# Fitting a minibinder to PTS glucose transporter subunit IIA

The target is PTS glucose transporter subunit IIA from Actinomycetes, or possibly one domain of it. Its binding site combines a short, largely hydrophobic helix with neighboring strands and loops bearing histidines and acidic residues.

Target sequence: MTPPATQVLAPCPGRLVPLSETPDPVFASEMVGPGVAIDPDPGEVTVVSPIAGKVVKVHPHAFVVLGGDGVGVLVHLGINTVRLDGRGFEVLTTQGSTVAAGDPMVRWDPSTITGDDISTIVPVVAMDRPKGSVPAPADGAVAVTGDVLFTVEA

Starting 70-residue minibinder: MSEIEKFLKKFSKKTQKIMFEKAIYLNELIFGETPEDAFGEPTAENPHLRKRQKSIYEKIKALYKLIYLD

Modelled complex:
Amino acid sequence: MTPPATQVLAPCPGRLVPLSETPDPVFASEMVGPGVAIDPDPGEVTVVSPIAGKVVKVHPHAFVVLGGDGVGVLVHLGINTVRLDGRGFEVLTTQGSTVAAGDPMVRWDPSTITGDDISTIVPVVAMDRPKGSVPAPADGAVAVTGDVLFTVEA
Amino acid sequence: MSEIEKFLKKFSKKTQKIMFEKAIYLNELIFGETPEDAFGEPTAENPHLRKRQKSIYEKIKALYKLIYLD
């Protein structure tokens, strides 16, 4: 019996952007895996887990959740935002904990984030799944927190 | 492995170096590992994570070869 497909939910609201259009060649080339990016709405937001699972890693600017079916999802808040050294981010969860989809992970305000070569776009990546296995979003598509962004089959 | 190198060779040397640095960063971010760990065996206890770790290792090694060893 095959495991059911996993729905990967939007961790924050915004405009959906093809992963290939992110300003980062590793994400854009799907080296970590396929997915969708979100150009976040302005204003402070609580970023939530896109899947149920274990918090494998949490950093101020990124987190990884591993589902029980083996799907790992990386949410990376911005591009080059590691250079901020945690400034502008509030971690709301703990590494090693179990979360439901929709549980709070990190709070930030993308409108306050600036710097040379820093972008606020948010890659949402199903790690090491086949390249091209997540369709690009429709032109002009938007999401609110909790909408299904894409599905991943086991 | 040669398919990974063929793909990566399409990028300029400048982009390959950026990709190498970012892949190392992501390896540390996701697995808490040093750049040297990518040249050994994957260590994650969970087999799904270990598979992903191995894939990242292969990309790091391919980029290292293209940039420094040729």

All structures and binding effects here are computed, and only experiments could confirm them. Each variant mutates the running best binder, initially the starting design, and is compared with it.

## Helices 2 and 4

Problem: Binder L63, in helix 4, grazes target M31. Does L to A at position 63 strengthen binding?

Solution: No, predicted binding gets weaker, and the binder cannot be placed reliably. So slight a contact hardly explains this; leucine may support the binder's own fold.

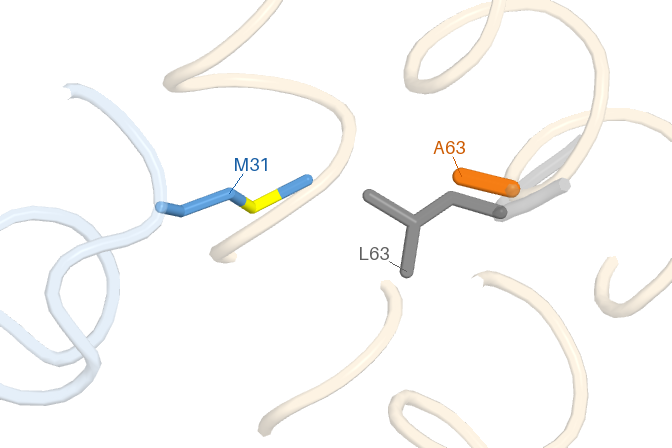
L to A at position 63 near target M31, with the old side chain gray, the new one orange and target residues blue. Only one of the repeated predictions is pictured each time, with dashes for its possible hydrogen bonds; only those that persist from model to model count as bonds in the text.

Problem: Binder K22, in helix 2, lies against target D24 and V26, forming a salt bridge with D24 and a hydrogen bond with N80. Where does K to L at position 22 belong: stronger binder, weaker binder, or no change?

Solution: A far weaker binder is predicted, with no dependable pose. Leucine can form neither polar bond, which probably accounts for the loss.

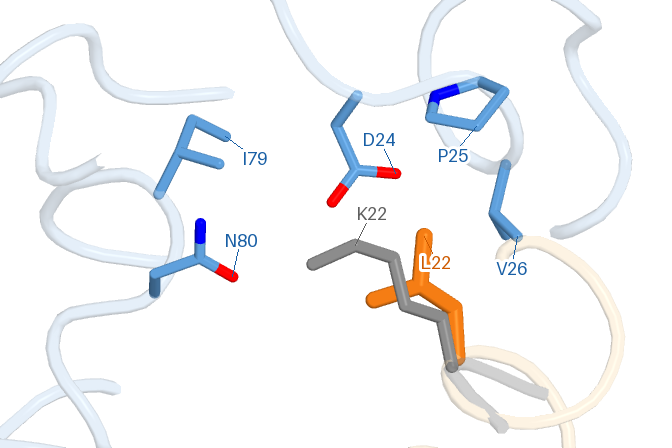
K to L at position 22, overlaid on the earlier pose, near target D24, V26 and N80.

Problem: Binder K51, in helix 4, brushes target D128. Which better describes the variant with K to E at position 51: stronger than the running best, or weaker?

Solution: Neither; it is predicted to bind equivalently. Glutamate makes no lasting target contact, so charge here seems to matter little in this design.

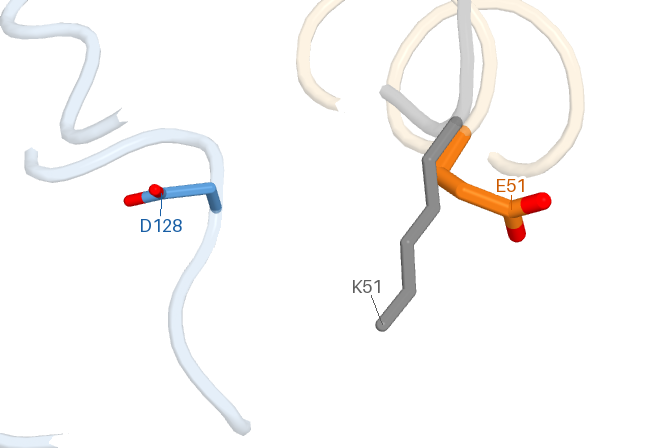
K to E at position 51 beside target D128.

Problem: Binder L29, in helix 2, rests on target H59 and A62, and its backbone hydrogen-bonds to H59. With L to V at position 29, does the binder hold on more tightly?

Solution: Seemingly not; its modelled grip stays similar. Valine keeps both H59 interactions but loses A62. Shifts elsewhere, including a new backbone hydrogen bond from binder G32 to target K57, may compensate.

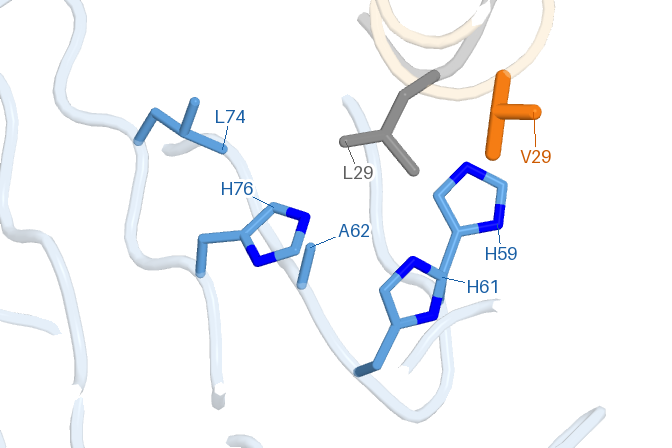
L to V at position 29 near target H59 and A62.

Problem: Recall that binder K22 bonds to target D24 and N80. Tighter or looser binding after K to R at position 22?

Solution: Looser, by prediction. Arginine keeps the same contacts, so they do not explain the drop. Elsewhere, binder R52 comes close to target R129, a possible source of repulsion.

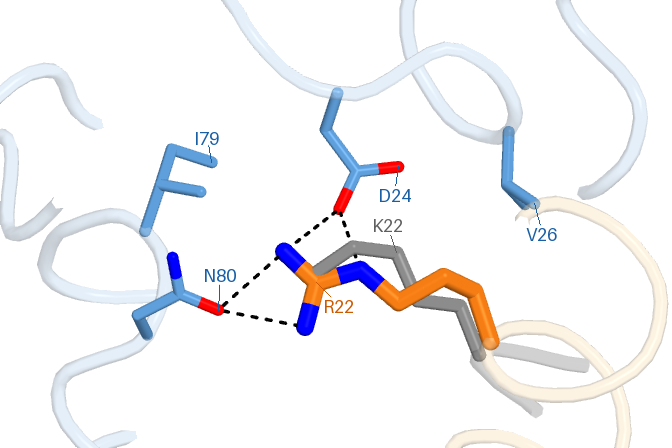
K to R at position 22 near target D24, V26 and N80.

Problem: Binder S55, in helix 4, just reaches target D128. Does S to R at position 55 strengthen binding?

Solution: No, computed binding weakens. Arginine forms a salt bridge with D128, while binder M19 loses target M31. The new ion pair may not repay the cost of desolvating and immobilizing a long side chain.

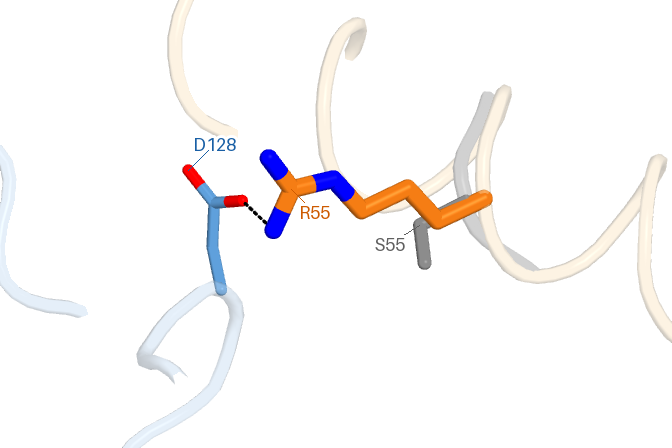
S to R at position 55 beside target D128.

## The target's short helix and the surface around M127

Problem: Binder F7, in helix 1, touches target S29, while binder M19, in helix 2, covers target P25, V26 and M31. Do F to I at position 7 and M to R at position 19 give a stronger binder, a weaker one, or no change?

Solution: A far weaker binder in the prediction, with uncertain placement. Putting a charge on a hydrophobic patch is a plausible cause, but the two mutations cannot be separated.

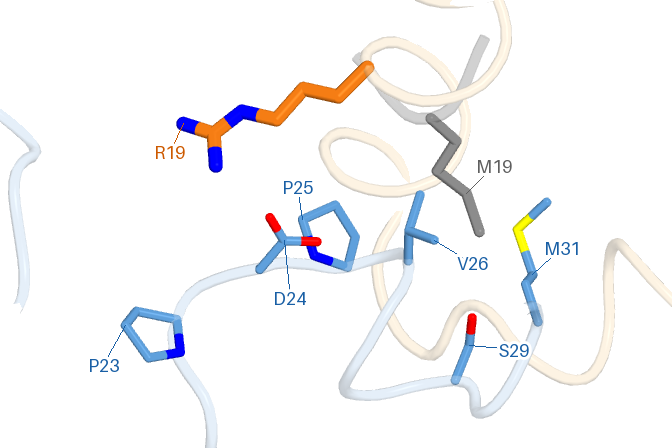
M to R at position 19, overlaid on the earlier pose, near target P25, V26 and M31.

Problem: Return to binder S55, at the edge of target D128. Is the variant with S to N at position 55 stronger than the running best, or weaker?

Solution: Neither; expected binding is equivalent. Asparagine rests against D128 and hydrogen-bonds to it, while binder N46 loses target L66. The new bond may merely replace one with water.

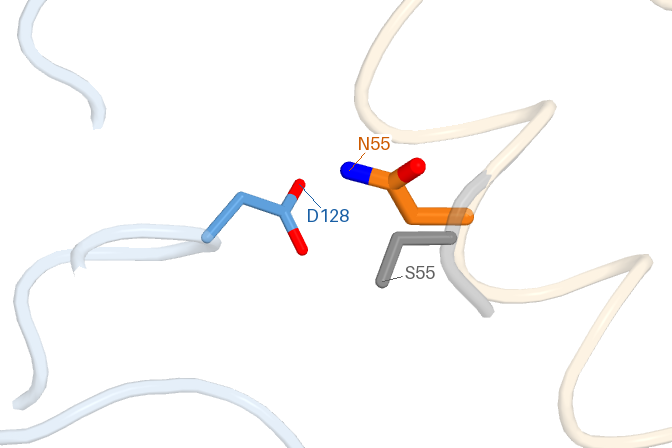
S to N at position 55 beside target D128.

Problem: Binder I30, in helix 2, nestles against target V64 and M127. Does I to N at position 30 tighten the hold?

Solution: Seemingly not; the predicted grip loosens greatly, and no reliable pose emerges. These nonpolar neighbors probably leave asparagine's amide without hydrogen-bond partners.

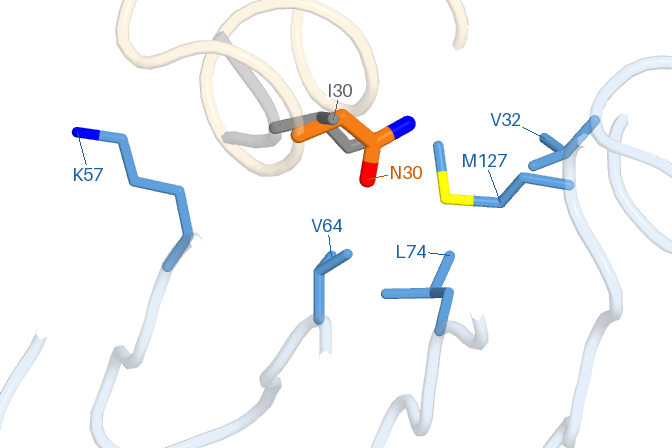
I to N at position 30 near target V64, L74 and M127.

Problem: Binder R52, in helix 4, lies along target M127 and D128 and hydrogen-bonds to the M127 backbone. Tighter or looser after R to M at position 52?

Solution: Much tighter, by prediction, and this variant becomes the running best. Methionine stays against M127 without the hydrogen bond. Binder L63 replaces M19 against target M31, and binder N46 eases off target L66. A flexible, uncharged side chain likely suits this mostly nonpolar patch, and may avoid repulsion from target R129.

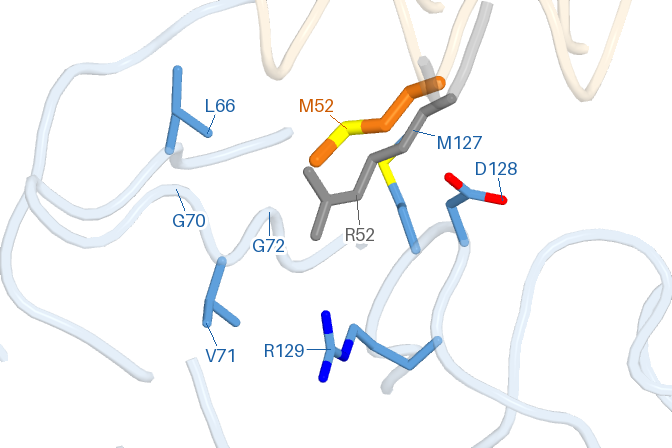
R to M at position 52 near target L66, G72, M127, D128 and R129.

## Across the target's strands and histidines

Problem: Binder N46, in a loop, now only skims target L66. Does N to V at position 46 strengthen binding?

Solution: No, predicted binding gets far weaker. Valine skims L66 too, so contacts offer no explanation. Asparagine may permit a loop shape that branched valine resists.

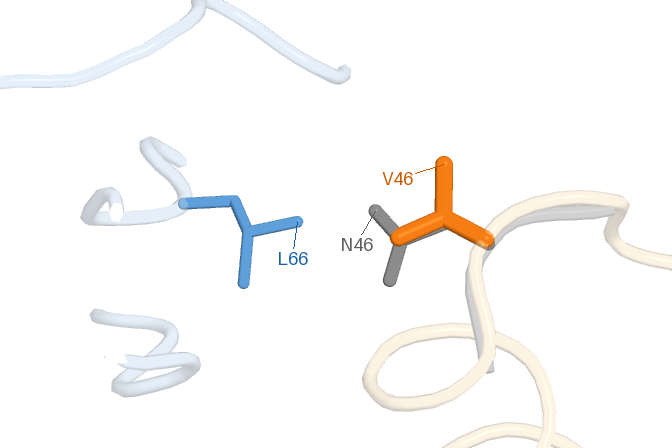
N to V at position 46 beside target L66.

Problem: In helix 2, binder Y25 hydrogen-bonds to target H61 and H76 and leans on V82, while binder F31 grazes target K57. How would you sort Y to R at position 25 with F to Y at position 31: stronger, weaker, or no change?

Solution: Weaker, as modelled. Arginine finds no steady partner, and the new tyrosine only brushes target M127. Losing the histidine bonds is the likely cause, though neither mutation is tested alone.

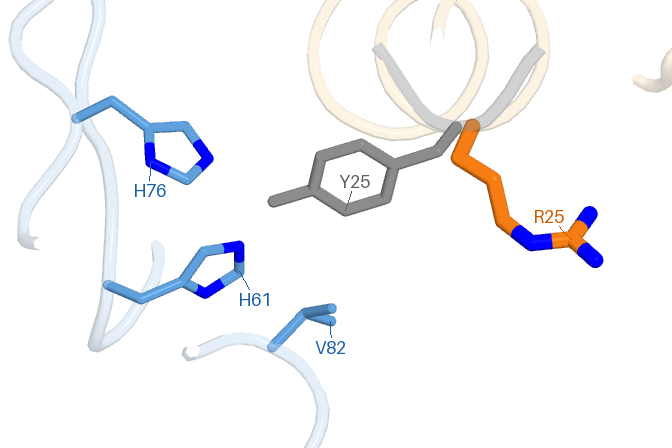
Y to R at position 25 near target H61, H76 and V82.

Problem: Binder F11, in a loop, brushes target S29, and binder L26, in helix 2, lightly meets target V26, F27, V32 and L74. With F to Y at position 11 and L to K at position 26, is the binder stronger or weaker?

Solution: Neither; computed binding is about the same. Tyrosine still brushes S29. Lysine lies across target V26 and F27 and forms a salt bridge with D24, while binder T15 loses target P25. Lysine's hydrocarbon stem may stand in for leucine.

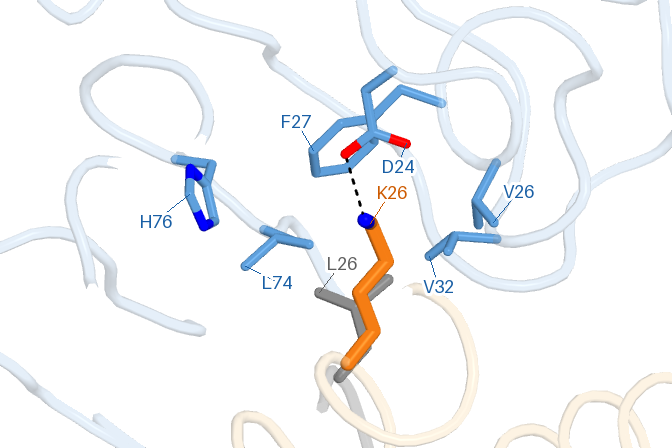
L to K at position 26 near target D24, V26 and F27.

Problem: Binder L29 sits on target H59 and A62, and binder I30 on target V64 and M127. Do L to H at position 29 and I to W at position 30 give a tighter hold?

Solution: Seemingly not; the modelled grip loosens sharply, leaving no trustworthy pose. Tryptophan may be too bulky here, although histidine could share the blame.

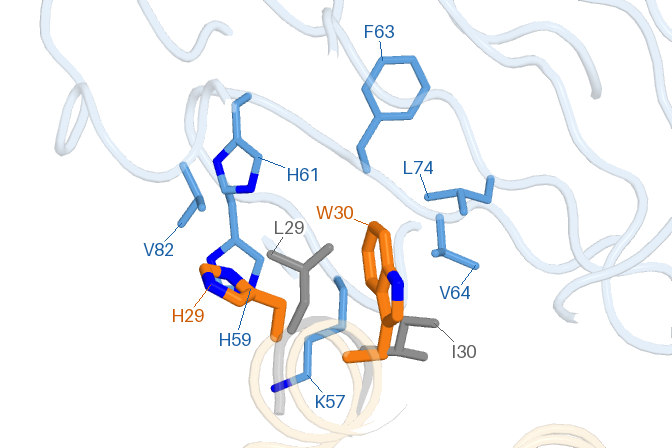
L to H at position 29 and I to W at position 30 near target H59, V64 and L74.

Problem: Consider binder I30 alone, against target V64 and M127. Tighter or looser after I to L at position 30?

Solution: Looser, in the prediction. Leucine makes only glancing contact with target K57, V64, L74 and M127, and binder L29 loses target A62. Since these side chains are isomers, shape appears to matter alongside hydrophobicity.

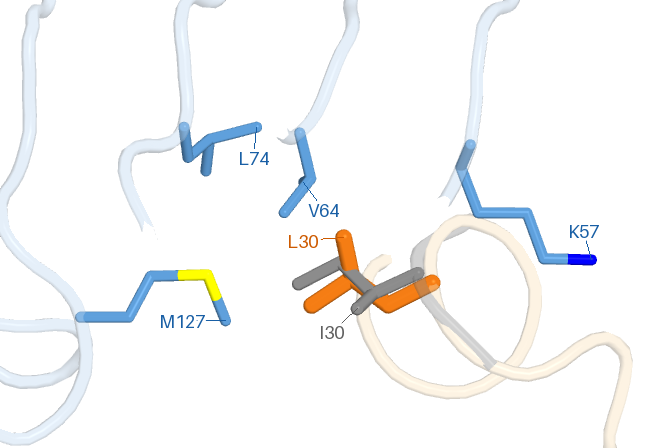
I to L at position 30 near target K57, V64, L74 and M127.

Problem: Binder L29 contacts target H59 and A62, and binder M52 rests on target M127. Do L to F at position 29 and M to R at position 52 strengthen binding?

Solution: No, predicted binding is far weaker. Phenylalanine adds contact with target K57 but loses the backbone bond to H59. Arginine bonds to the backbones of target G70 and M127 and pairs with D128, which loses its salt bridge to binder K51. The earlier comparison at position 52 suggests arginine is costly despite its bonds; phenylalanine's share is unknown.

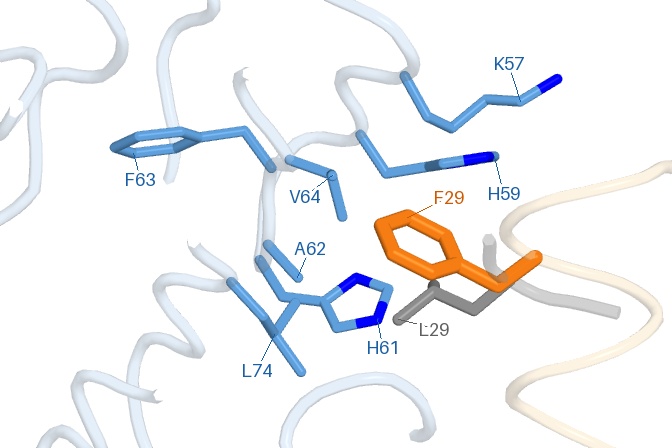
L to F at position 29 near target K57, H59 and A62.

## Around target V26

Problem: Binder A23, in helix 2, scarcely reaches target V26 and M31, and binder Y57, in helix 4, has no persistent target contact. Where do A to L at position 23 and Y to K at position 57 together belong: stronger, weaker, or no change?

Solution: A stronger binder is predicted, and both mutations join the running best. Leucine settles onto V26 and M31, while lysine finds no steady target partner. Binder F7, L26 and M52 gain packing against target M31, F27 and G72, respectively, as binder L63 loses M31. Better filling of the hydrophobic patch is plausible, but neither mutation can be credited alone.

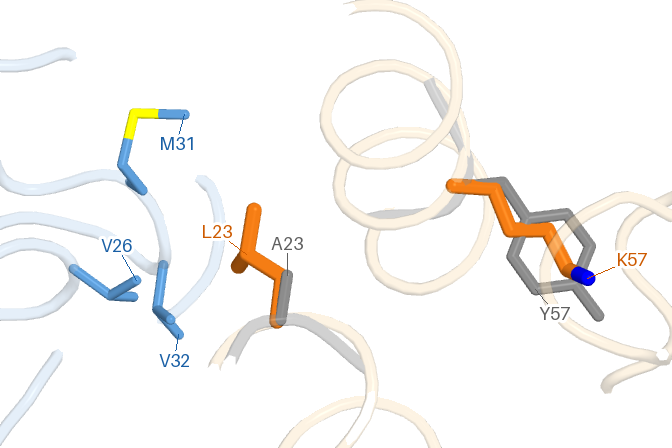
A to L at position 23 and Y to K at position 57, with target V26, M31 and V32.

Problem: Binder K22 now lies against target D24, P25 and V26, still bonding to D24 and N80. In this setting, does K to R at position 22 make a stronger binder or a weaker one?

Solution: Neither; predicted binding is equivalent, and lysine stays. Arginine keeps both polar bonds, loses the packing and approaches the like charge of target R83. This mutation fared worse earlier, so its effect seems to depend on context in a way the contacts do not explain.

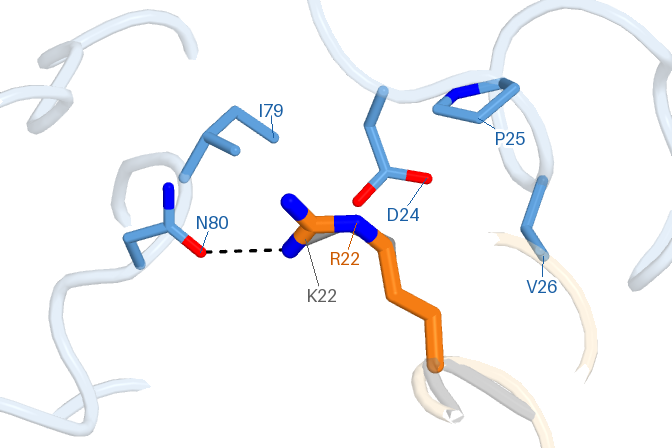
K to R at position 22 near target D24, P25, V26 and N80.

## The whole interface

The overall best carries R to M at position 52, A to L at position 23 and Y to K at position 57. It is predicted to bind far better than the start, with a confidently modelled interface.

Its sequence: MSEIEKFLKKFSKKTQKIMFEKLIYLNELIFGETPEDAFGEPTAENPHLRKMQKSIKEKIKALYKLIYLD

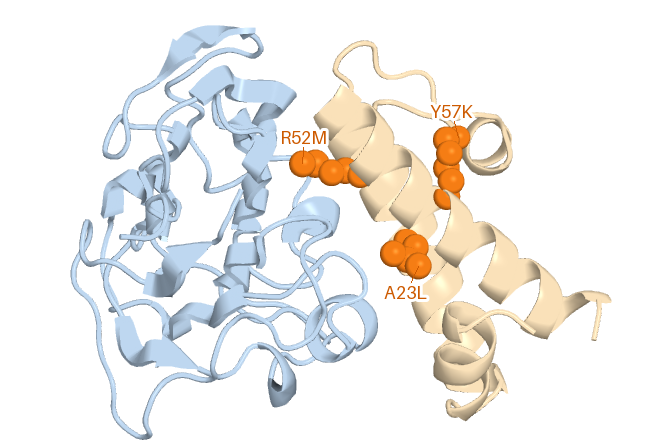
The final complex, with the target pale blue, the binder pale orange and side chains that differ from the start as orange spheres.

What does this target want? The predictions favor a binder whose helix 2 combines polar anchors with fitted hydrophobic side chains. The anchors are lysine at position 22 for target D24 and N80, probably tyrosine at 25 for target H61 and H76, and leucine or valine at 29, preserving the backbone bond to target H59. For packing, they favor isoleucine at 30 and, in helix 4, methionine at 52, both against target M127. Paired mutations also suggest methionine at 19 and leucine at 23 over target V26.

The predictions argue against losing the charge at binder position 22, changing shape or polarity at 30, and adding arginine at 52 or 55 to reach target D128. They also favor keeping binder N46 and L63, a reminder that a residue with little target contact is not always free to change.